A glutamate flanked by two tyrosines, at the end of a helix, marked the site on this target, a MarR family DNA-binding transcriptional regulator from Aestuariispira. The binder was a nanobody, numbered sequentially along its chain rather than by an antibody scheme. All structures and changes in binding described here were computed, and none was measured.

Target sequence: MENITDCISYLISGAAKQINRRARELLAPYHLTPVQYAVIRALYEYDLQTGSELATTLFMDSATLTGVVDRLEKQGMVARVPDGQDRRINRLALQDKARSLLPELDNAMDRLNAEADMILGGKAKKVRQGLIKLGKGT

Starting nanobody sequence: QVQLVQSGGGLVQAGGSLRLSCAASVRNVIIREFGWYRQAPGKQRELVADIKGRGKTKYADSGKGRFTISRDNAKNTVYLQMNRLKPEDTAVYYCHAKYGPYGEDEAWGQGTQVTVSS

Predicted complex (target, then binder):
Amino acid sequence: MENITDCISYLISGAAKQINRRARELLAPYHLTPVQYAVIRALYEYDLQTGSELATTLFMDSATLTGVVDRLEKQGMVARVPDGQDRRINRLALQDKARSLLPELDNAMDRLNAEADMILGGKAKKVRQGLIKLGKGT
Amino acid sequence: QVQLVQSGGGLVQAGGSLRLSCAASVRNVIIREFGWYRQAPGKQRELVADIKGRGKTKYADSGKGRFTISRDNAKNTVYLQMNRLKPEDTAVYYCHAKYGPYGEDEAWGQGTQVTVSS
């Protein structure tokens, strides 16, 4: 390694900061953070996940997720409901308030994706595939 | 990693019904998509139906209107209800799952024989 810019950890951190800053800007009119959007979107795609399942889905530790869900529950976006088979298990239900906002939130994230694709140009698809490989770890 | 255990199947007369089941053994991982495939002797494995986590379904023409795919996300189990069975539905039926954070991982069940007699 000759320079800090040879470090993949440094490169990923810089890219994440820029993209997350832009995501926060685009979501600000809706008073939601990027991680709150991710919870809403993940539950839209697969509703009634447990906290553990959702934490795995979003690459988050359980404590961090719990805090995010607490705020979303207070906002009326998500509710904790008992499992239909084992009432000791709580599942996360997407509420109608979140479902109603989701088209506008998705449009905001579609704009982010389009801006990122323009920055990456002809390499956008390969970069996305590479990020998936790094995230999986294989 | 994910193991799929199938049940159901067997011998039935034409016009009859069967229900196939497939349970995924997972912990803290969602199954993003389940599918049912079938393979008749001497033929290629073909899609019968698939279902996403939100319940969106897709059916092959051969079973459309007769077959219903459903899933129970709490049990990580997928079902295929097959009605008005025909001899050409005779095949080995395979459960399929896509999982992992990006849906990039796949698993197959062991297969179950469905035989429809005239």

In the starting model, binder R54 in CDR2 lay against target Y44 and E45, and its backbone hydrogen-bonded to that of E45. In CDR1, N28 met target S52 and T56, while I30 rested on Y46, Q49 and E53. Framework residues N73 and K75 touched target Y46 and Q85, respectively. In CDR3, P101 and Y102 covered target F59, Y102 also reached I132, and E104 and D105 met K136. Each variant carried replacements in the binder and was compared with the parent, the best design up to that point.

I30Y/R32Q came out behind in the prediction. The variant could not be placed reliably, so its contacts were unknown. Tyrosine may have been too bulky for the spot I30 occupied against target Y46, Q49 and E53, and glutamine removed a positive charge near target E45. The two effects could not be separated.

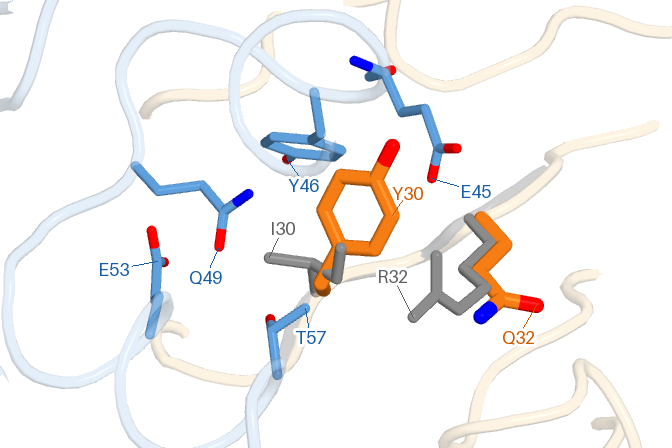
I30Y/R32Q laid onto the parent's pose near target E45, Y46, Q49, E53 and T57, with old side chains gray, new ones orange and target residues blue. Throughout, dashed lines are the polar contacts of just the one model drawn; the discussion ignores those that don't recur across predictions.

R54G was expected to reduce affinity. Arginine had covered target Y44 and E45 while making the backbone hydrogen bond, and with glycine no dependable binding geometry emerged. Removing the side chain probably cost packing and loosened the loop.

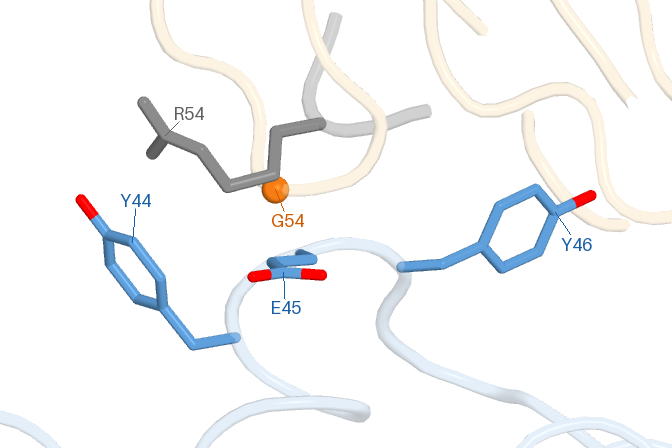
R54G beside target Y44, E45 and Y46.

I30V/Y102V/E104A was predicted to stabilize the complex and became the parent. The smaller V30 kept the contacts with target Y46, Q49 and E53. V102 gave up F59 and only grazed T57 and I132, whereas A104 stayed against K136 and gained a hydrogen bond to it through the backbone. No single replacement could be credited.

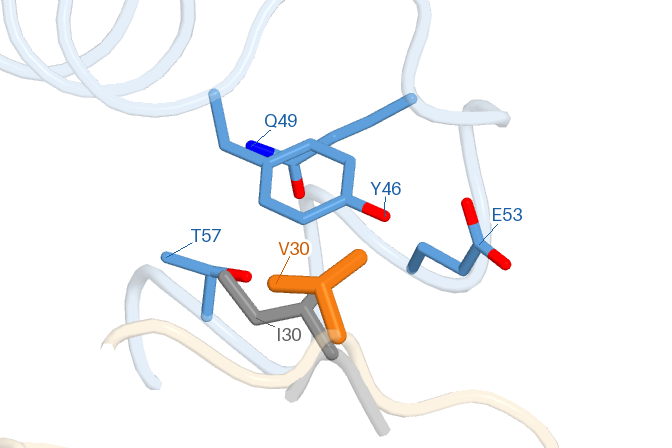
I30V among target Y46, Q49, E53 and T57.

V29I/V102R/D105E fell far behind in the prediction. In the parent, all three positions had touched the target only lightly, V29 at E53 and T56, V102 at T57 and I132, and D105 at K136. The variant's placement was uncertain. Arginine near hydrophobic I132 and positive K136 was a plausible but unproven cause.

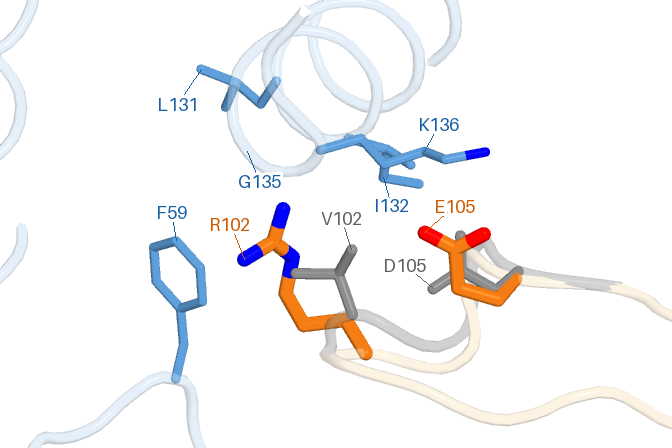
V102R and D105E laid onto the parent's pose near target F59, I132 and K136.

R54N was expected to enhance affinity and was carried forward. Asparagine lost the packing and hydrogen bond that arginine had made with target Y44, but kept the backbone bond and packing with E45. It also removed a positive charge close to target R99, and relief of that repulsion may have outweighed the lost contacts.

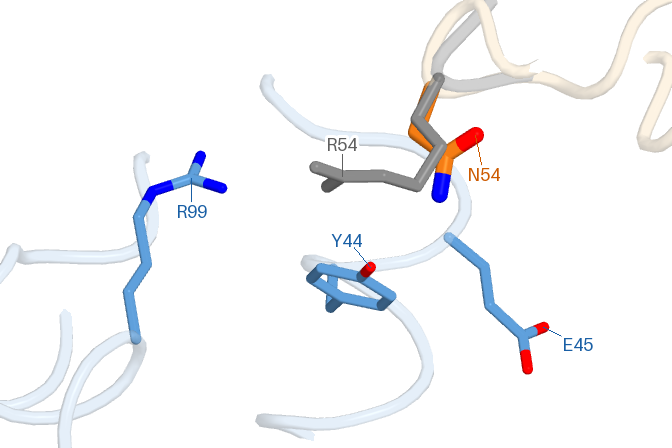
R54N with target Y44, E45 and R99.

N28G/G53V/G103F was predicted to destabilize the complex greatly, and the model gave no trustworthy arrangement. Glycine removed the side chain of N28, a residue that had hydrogen-bonded to target S52 and T56. The other replacements added bulk where G53 had skimmed target E45 and Y46 and where G103 had made no consistent contact. Any of them could have contributed.

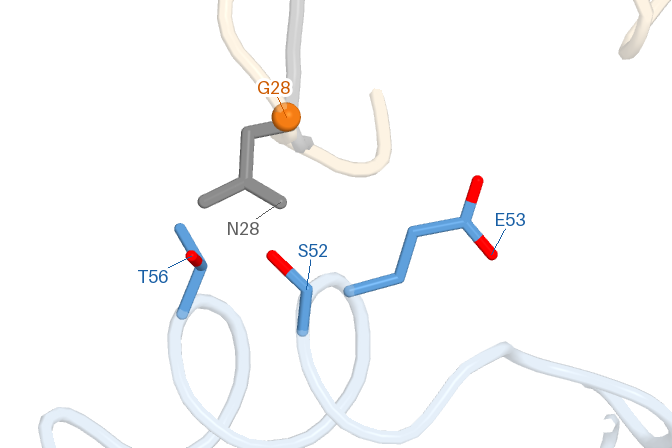
N28G near target S52, E53 and T56.

G53R alone was expected to reduce affinity sharply. It too left the binder's position unresolved, although the charge might have seemed suited to target E45. Glycine probably allowed CDR2 to approach E45 and Y46 closely, or to adopt a backbone shape unfavorable to other residues.

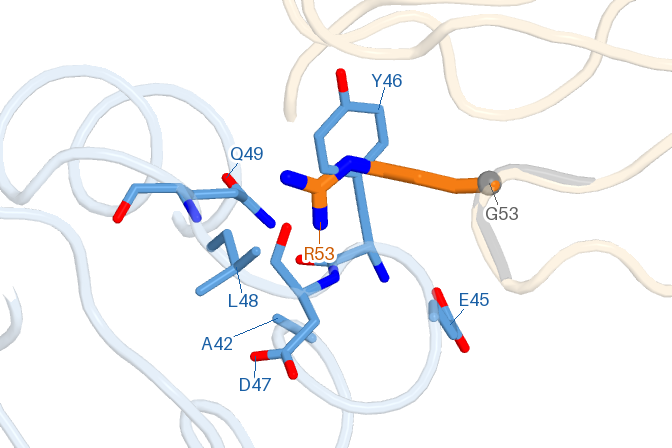
G53R laid onto the parent's pose near target E45, Y46, D47 and Q49.

With N54P, the prediction put the design far behind. Proline still touched target E45, but the hydrogen bond between the backbones disappeared. Proline has no amide hydrogen to donate and restricts the loop, and either property could have broken that bond.

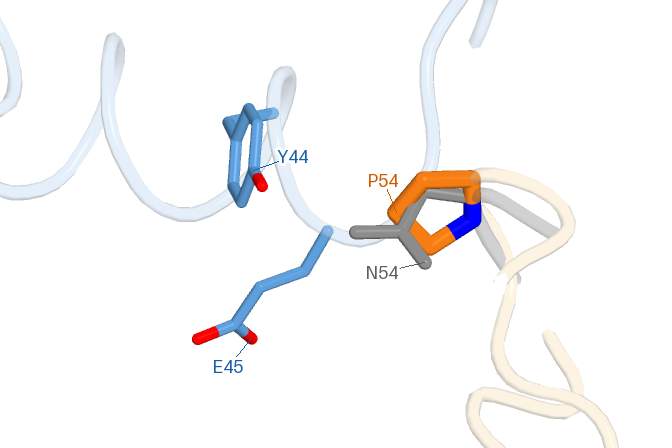
N54P beside target Y44 and E45.

V29I/N54R was predicted to destabilize the complex. I29, like valine, only brushed target E53. Arginine kept the backbone bond to E45 and regained contact with Y44, including a hydrogen bond, but sat near the like charge of target R41. Binder N28 also lost its hydrogen bonds to S52 and T56, so both repulsion and a disturbed CDR1 were possible explanations.

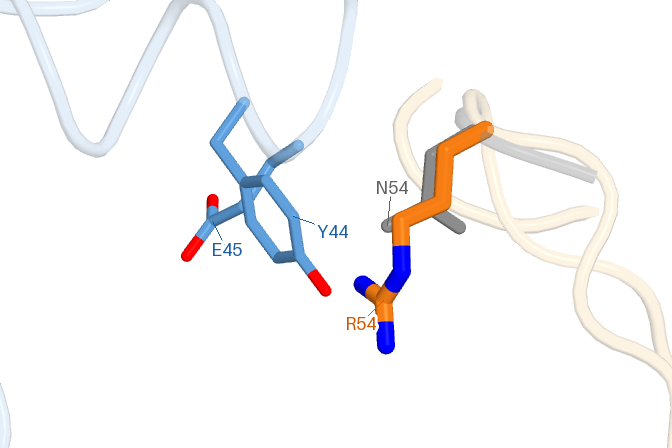
N54R beside target Y44 and E45.

V102Y/A104T came out ahead in the prediction and became the new parent. Valine had rested on target I132 alone, whereas the restored tyrosine spread across I132, G135 and K136. Threonine turned a marginal contact with K136 into a hydrogen bond, and elsewhere binder R32 gained a salt bridge to target E45. A ring lying over a helical glycine, with a polar neighbor engaging the lysine, appeared to suit this surface, though neither replacement was tested alone.

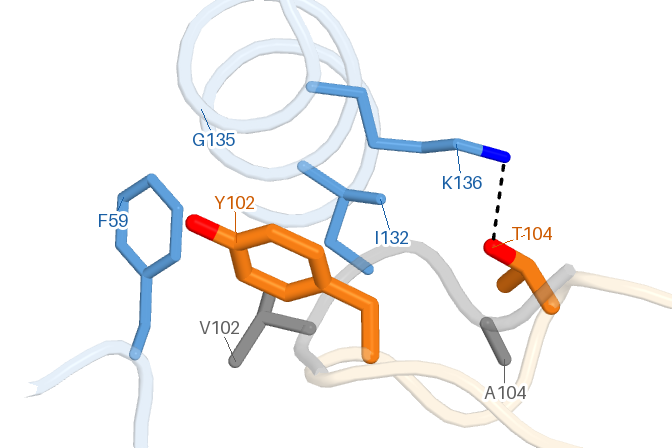
V102Y/A104T with target F59, I132, G135 and K136.

P101I was expected to reduce affinity. Both residues lay against target F59, so the contacts did not explain the result. Proline may have helped by holding CDR3 in shape.

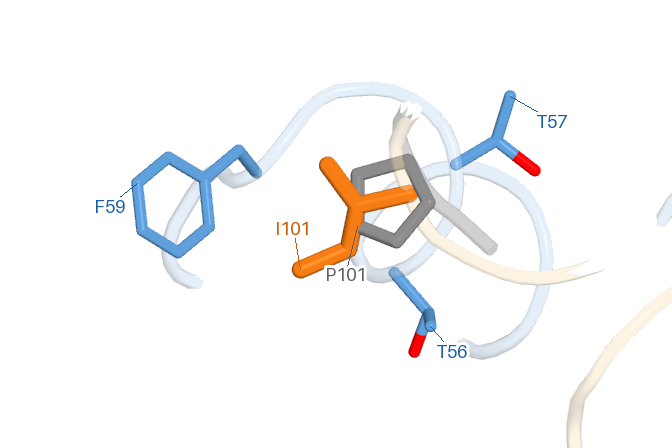
P101I near target T56, T57 and F59.

For G53R/Y102Q, a large destabilization was predicted, with no reliable model of the complex. Glutamine removed the ring that had covered target I132, G135 and K136. However, G53R had been very unfavorable by itself in an earlier parent, so the cost of Y102Q remained unknown.

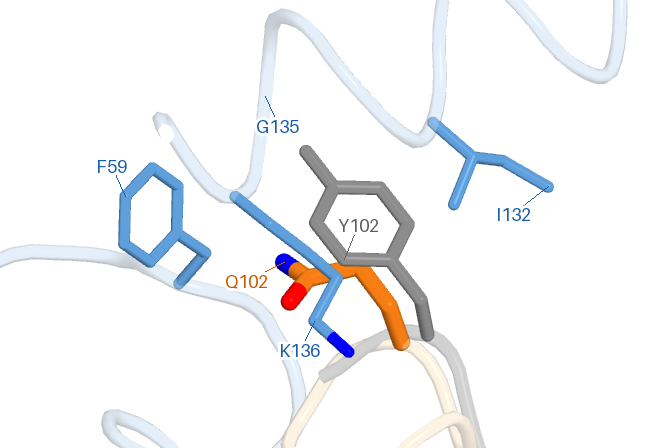
Y102Q laid onto the parent's pose near target F59, I132, G135 and K136.

N54K came out far behind in the prediction. Lysine preserved the interactions with target E45 and added packing and a hydrogen bond at Y44, so lost contacts were not the explanation. A positive charge may again have been unwelcome in a region bordered by target R41 and R99, although no such repulsion was identified for this variant.

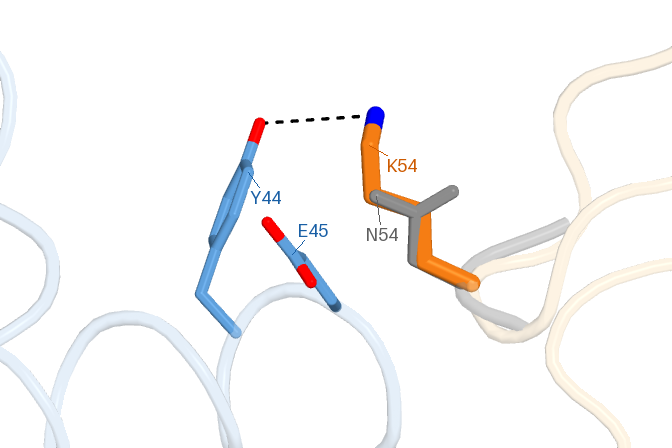
N54K beside target Y44 and E45.

G53V/P101N was expected to reduce affinity substantially. Its docking was too uncertain to interpret. Valine added a branched side chain near target E45 and Y46, and asparagine put a polar group where proline had met the ring of F59. Either could have been responsible.

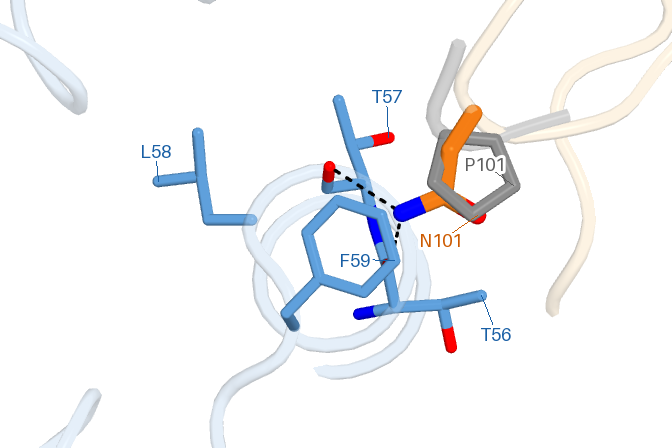
P101N laid near target T56, T57, L58 and F59.

N54R, this time alone, was predicted to destabilize the complex. Arginine again kept the backbone bond to target E45 and added packing and a hydrogen bond at Y44, so the contacts did not account for the loss. The result agreed with the earlier comparisons, in which reaching Y44 with a long, positive side chain brought no net benefit.

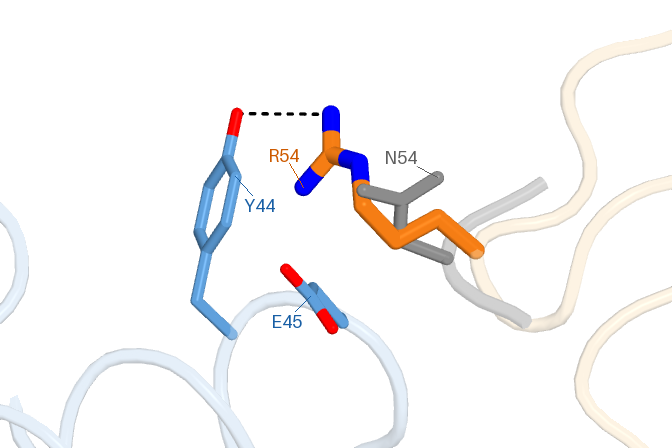
N54R next to target Y44 and E45.

G53L/Y102I trailed the parent by a wide margin in the prediction and could not be positioned with confidence. Isoleucine kept a hydrophobic group for target I132 but lacked the flat ring that had extended over G135 and K136. Leucine at the apparently tight position 53 might alone have explained the outcome.

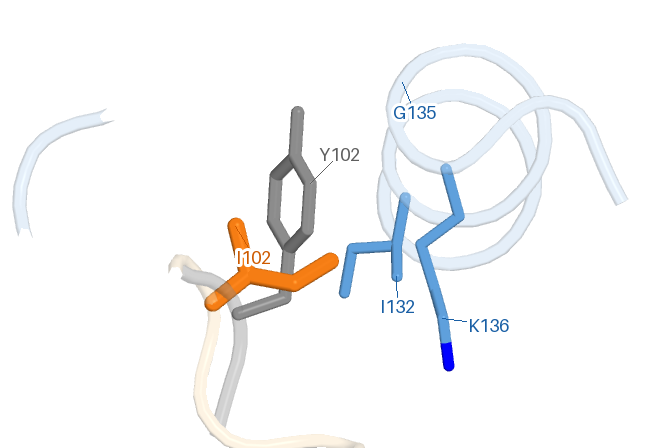
Y102I laid onto the parent's pose near target I132, G135 and K136.

A large reduction in affinity was expected for G53Y/D105N, whose binding mode remained undefined. Tyrosine placed a ring where glycine had lain beside target E45 and Y46, and asparagine removed the charge behind the salt bridge from D105 to target K136. Their separate costs were not established.

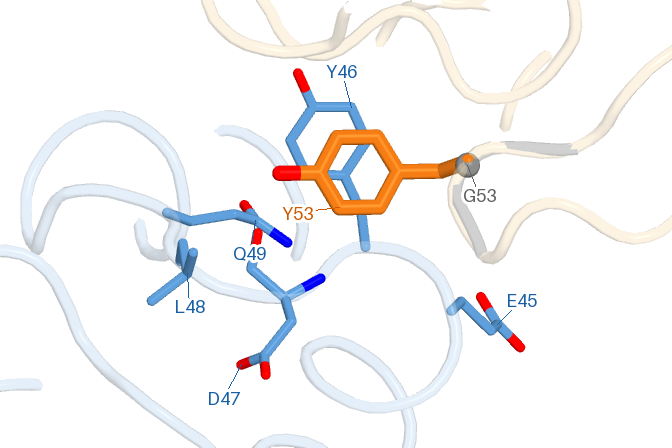
G53Y laid onto the parent's pose near target E45, Y46, D47 and Q49.

P101T/Y102R was predicted to destabilize the complex severely, again without a credible placement. The pair removed the rings that had met target F59 and the I132–K136 surface, and it brought a positive charge near K136. Both changes plausibly weakened the fit of CDR3.

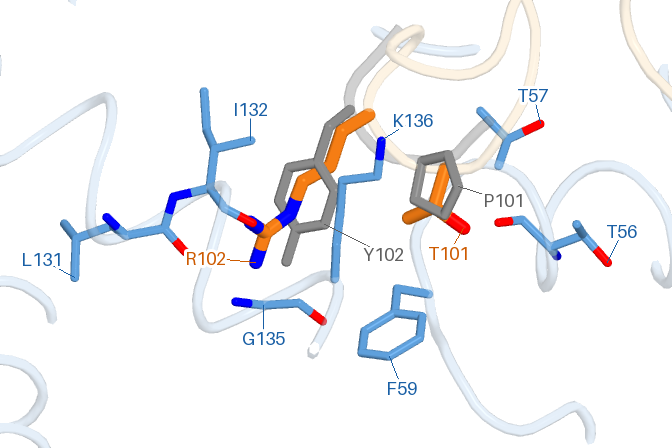
P101T/Y102R laid onto the parent's pose near target F59, I132, G135 and K136.

The best design overall carried I30V/R54N/E104T, with position 102 returned to its original tyrosine. It came out far ahead of the starting nanobody in the prediction, and its interface was modelled with confidence.

Final nanobody sequence: QVQLVQSGGGLVQAGGSLRLSCAASVRNVVIREFGWYRQAPGKQRELVADIKGNGKTKYADSGKGRFTISRDNAKNTVYLQMNRLKPEDTAVYYCHAKYGPYGTDEAWGQGTQVTVSS

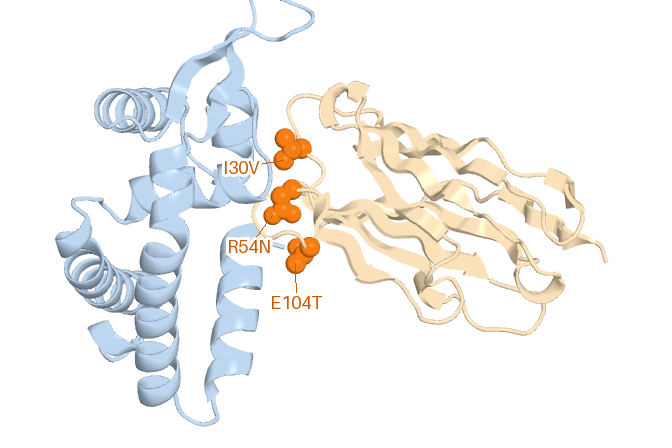
The whole final complex, with the target pale blue, the binder pale orange and side chains that differ from the start shown as orange spheres.

Around target E45, the predictions favored glycine at binder position 53 and a compact, neutral asparagine at 54 that preserved the backbone hydrogen bond, with R32 supplying the salt bridge. Every variant with a side chain at 53 fared much worse, though only arginine was tested alone. Arginine, lysine, proline and glycine were all choices to avoid at 54, even when they made additional contacts.

Elsewhere, the favored design placed polar N28 at target S52 and T56, a small branched hydrophobic residue at 30 against Y46, Q49 and E53, and N73 on Y46. In CDR3, the predictions preferred proline at 101 on F59, tyrosine at 102 across I132, G135 and K136, and a hydrogen-bonding threonine at 104 with an acidic D105 for K136. Bulk at 30 and positive charge at 102 appeared only in losing variants. Apart from the preference for proline over isoleucine at 101, the evidence for these positions came from combined replacements or modelled contacts and was therefore less certain.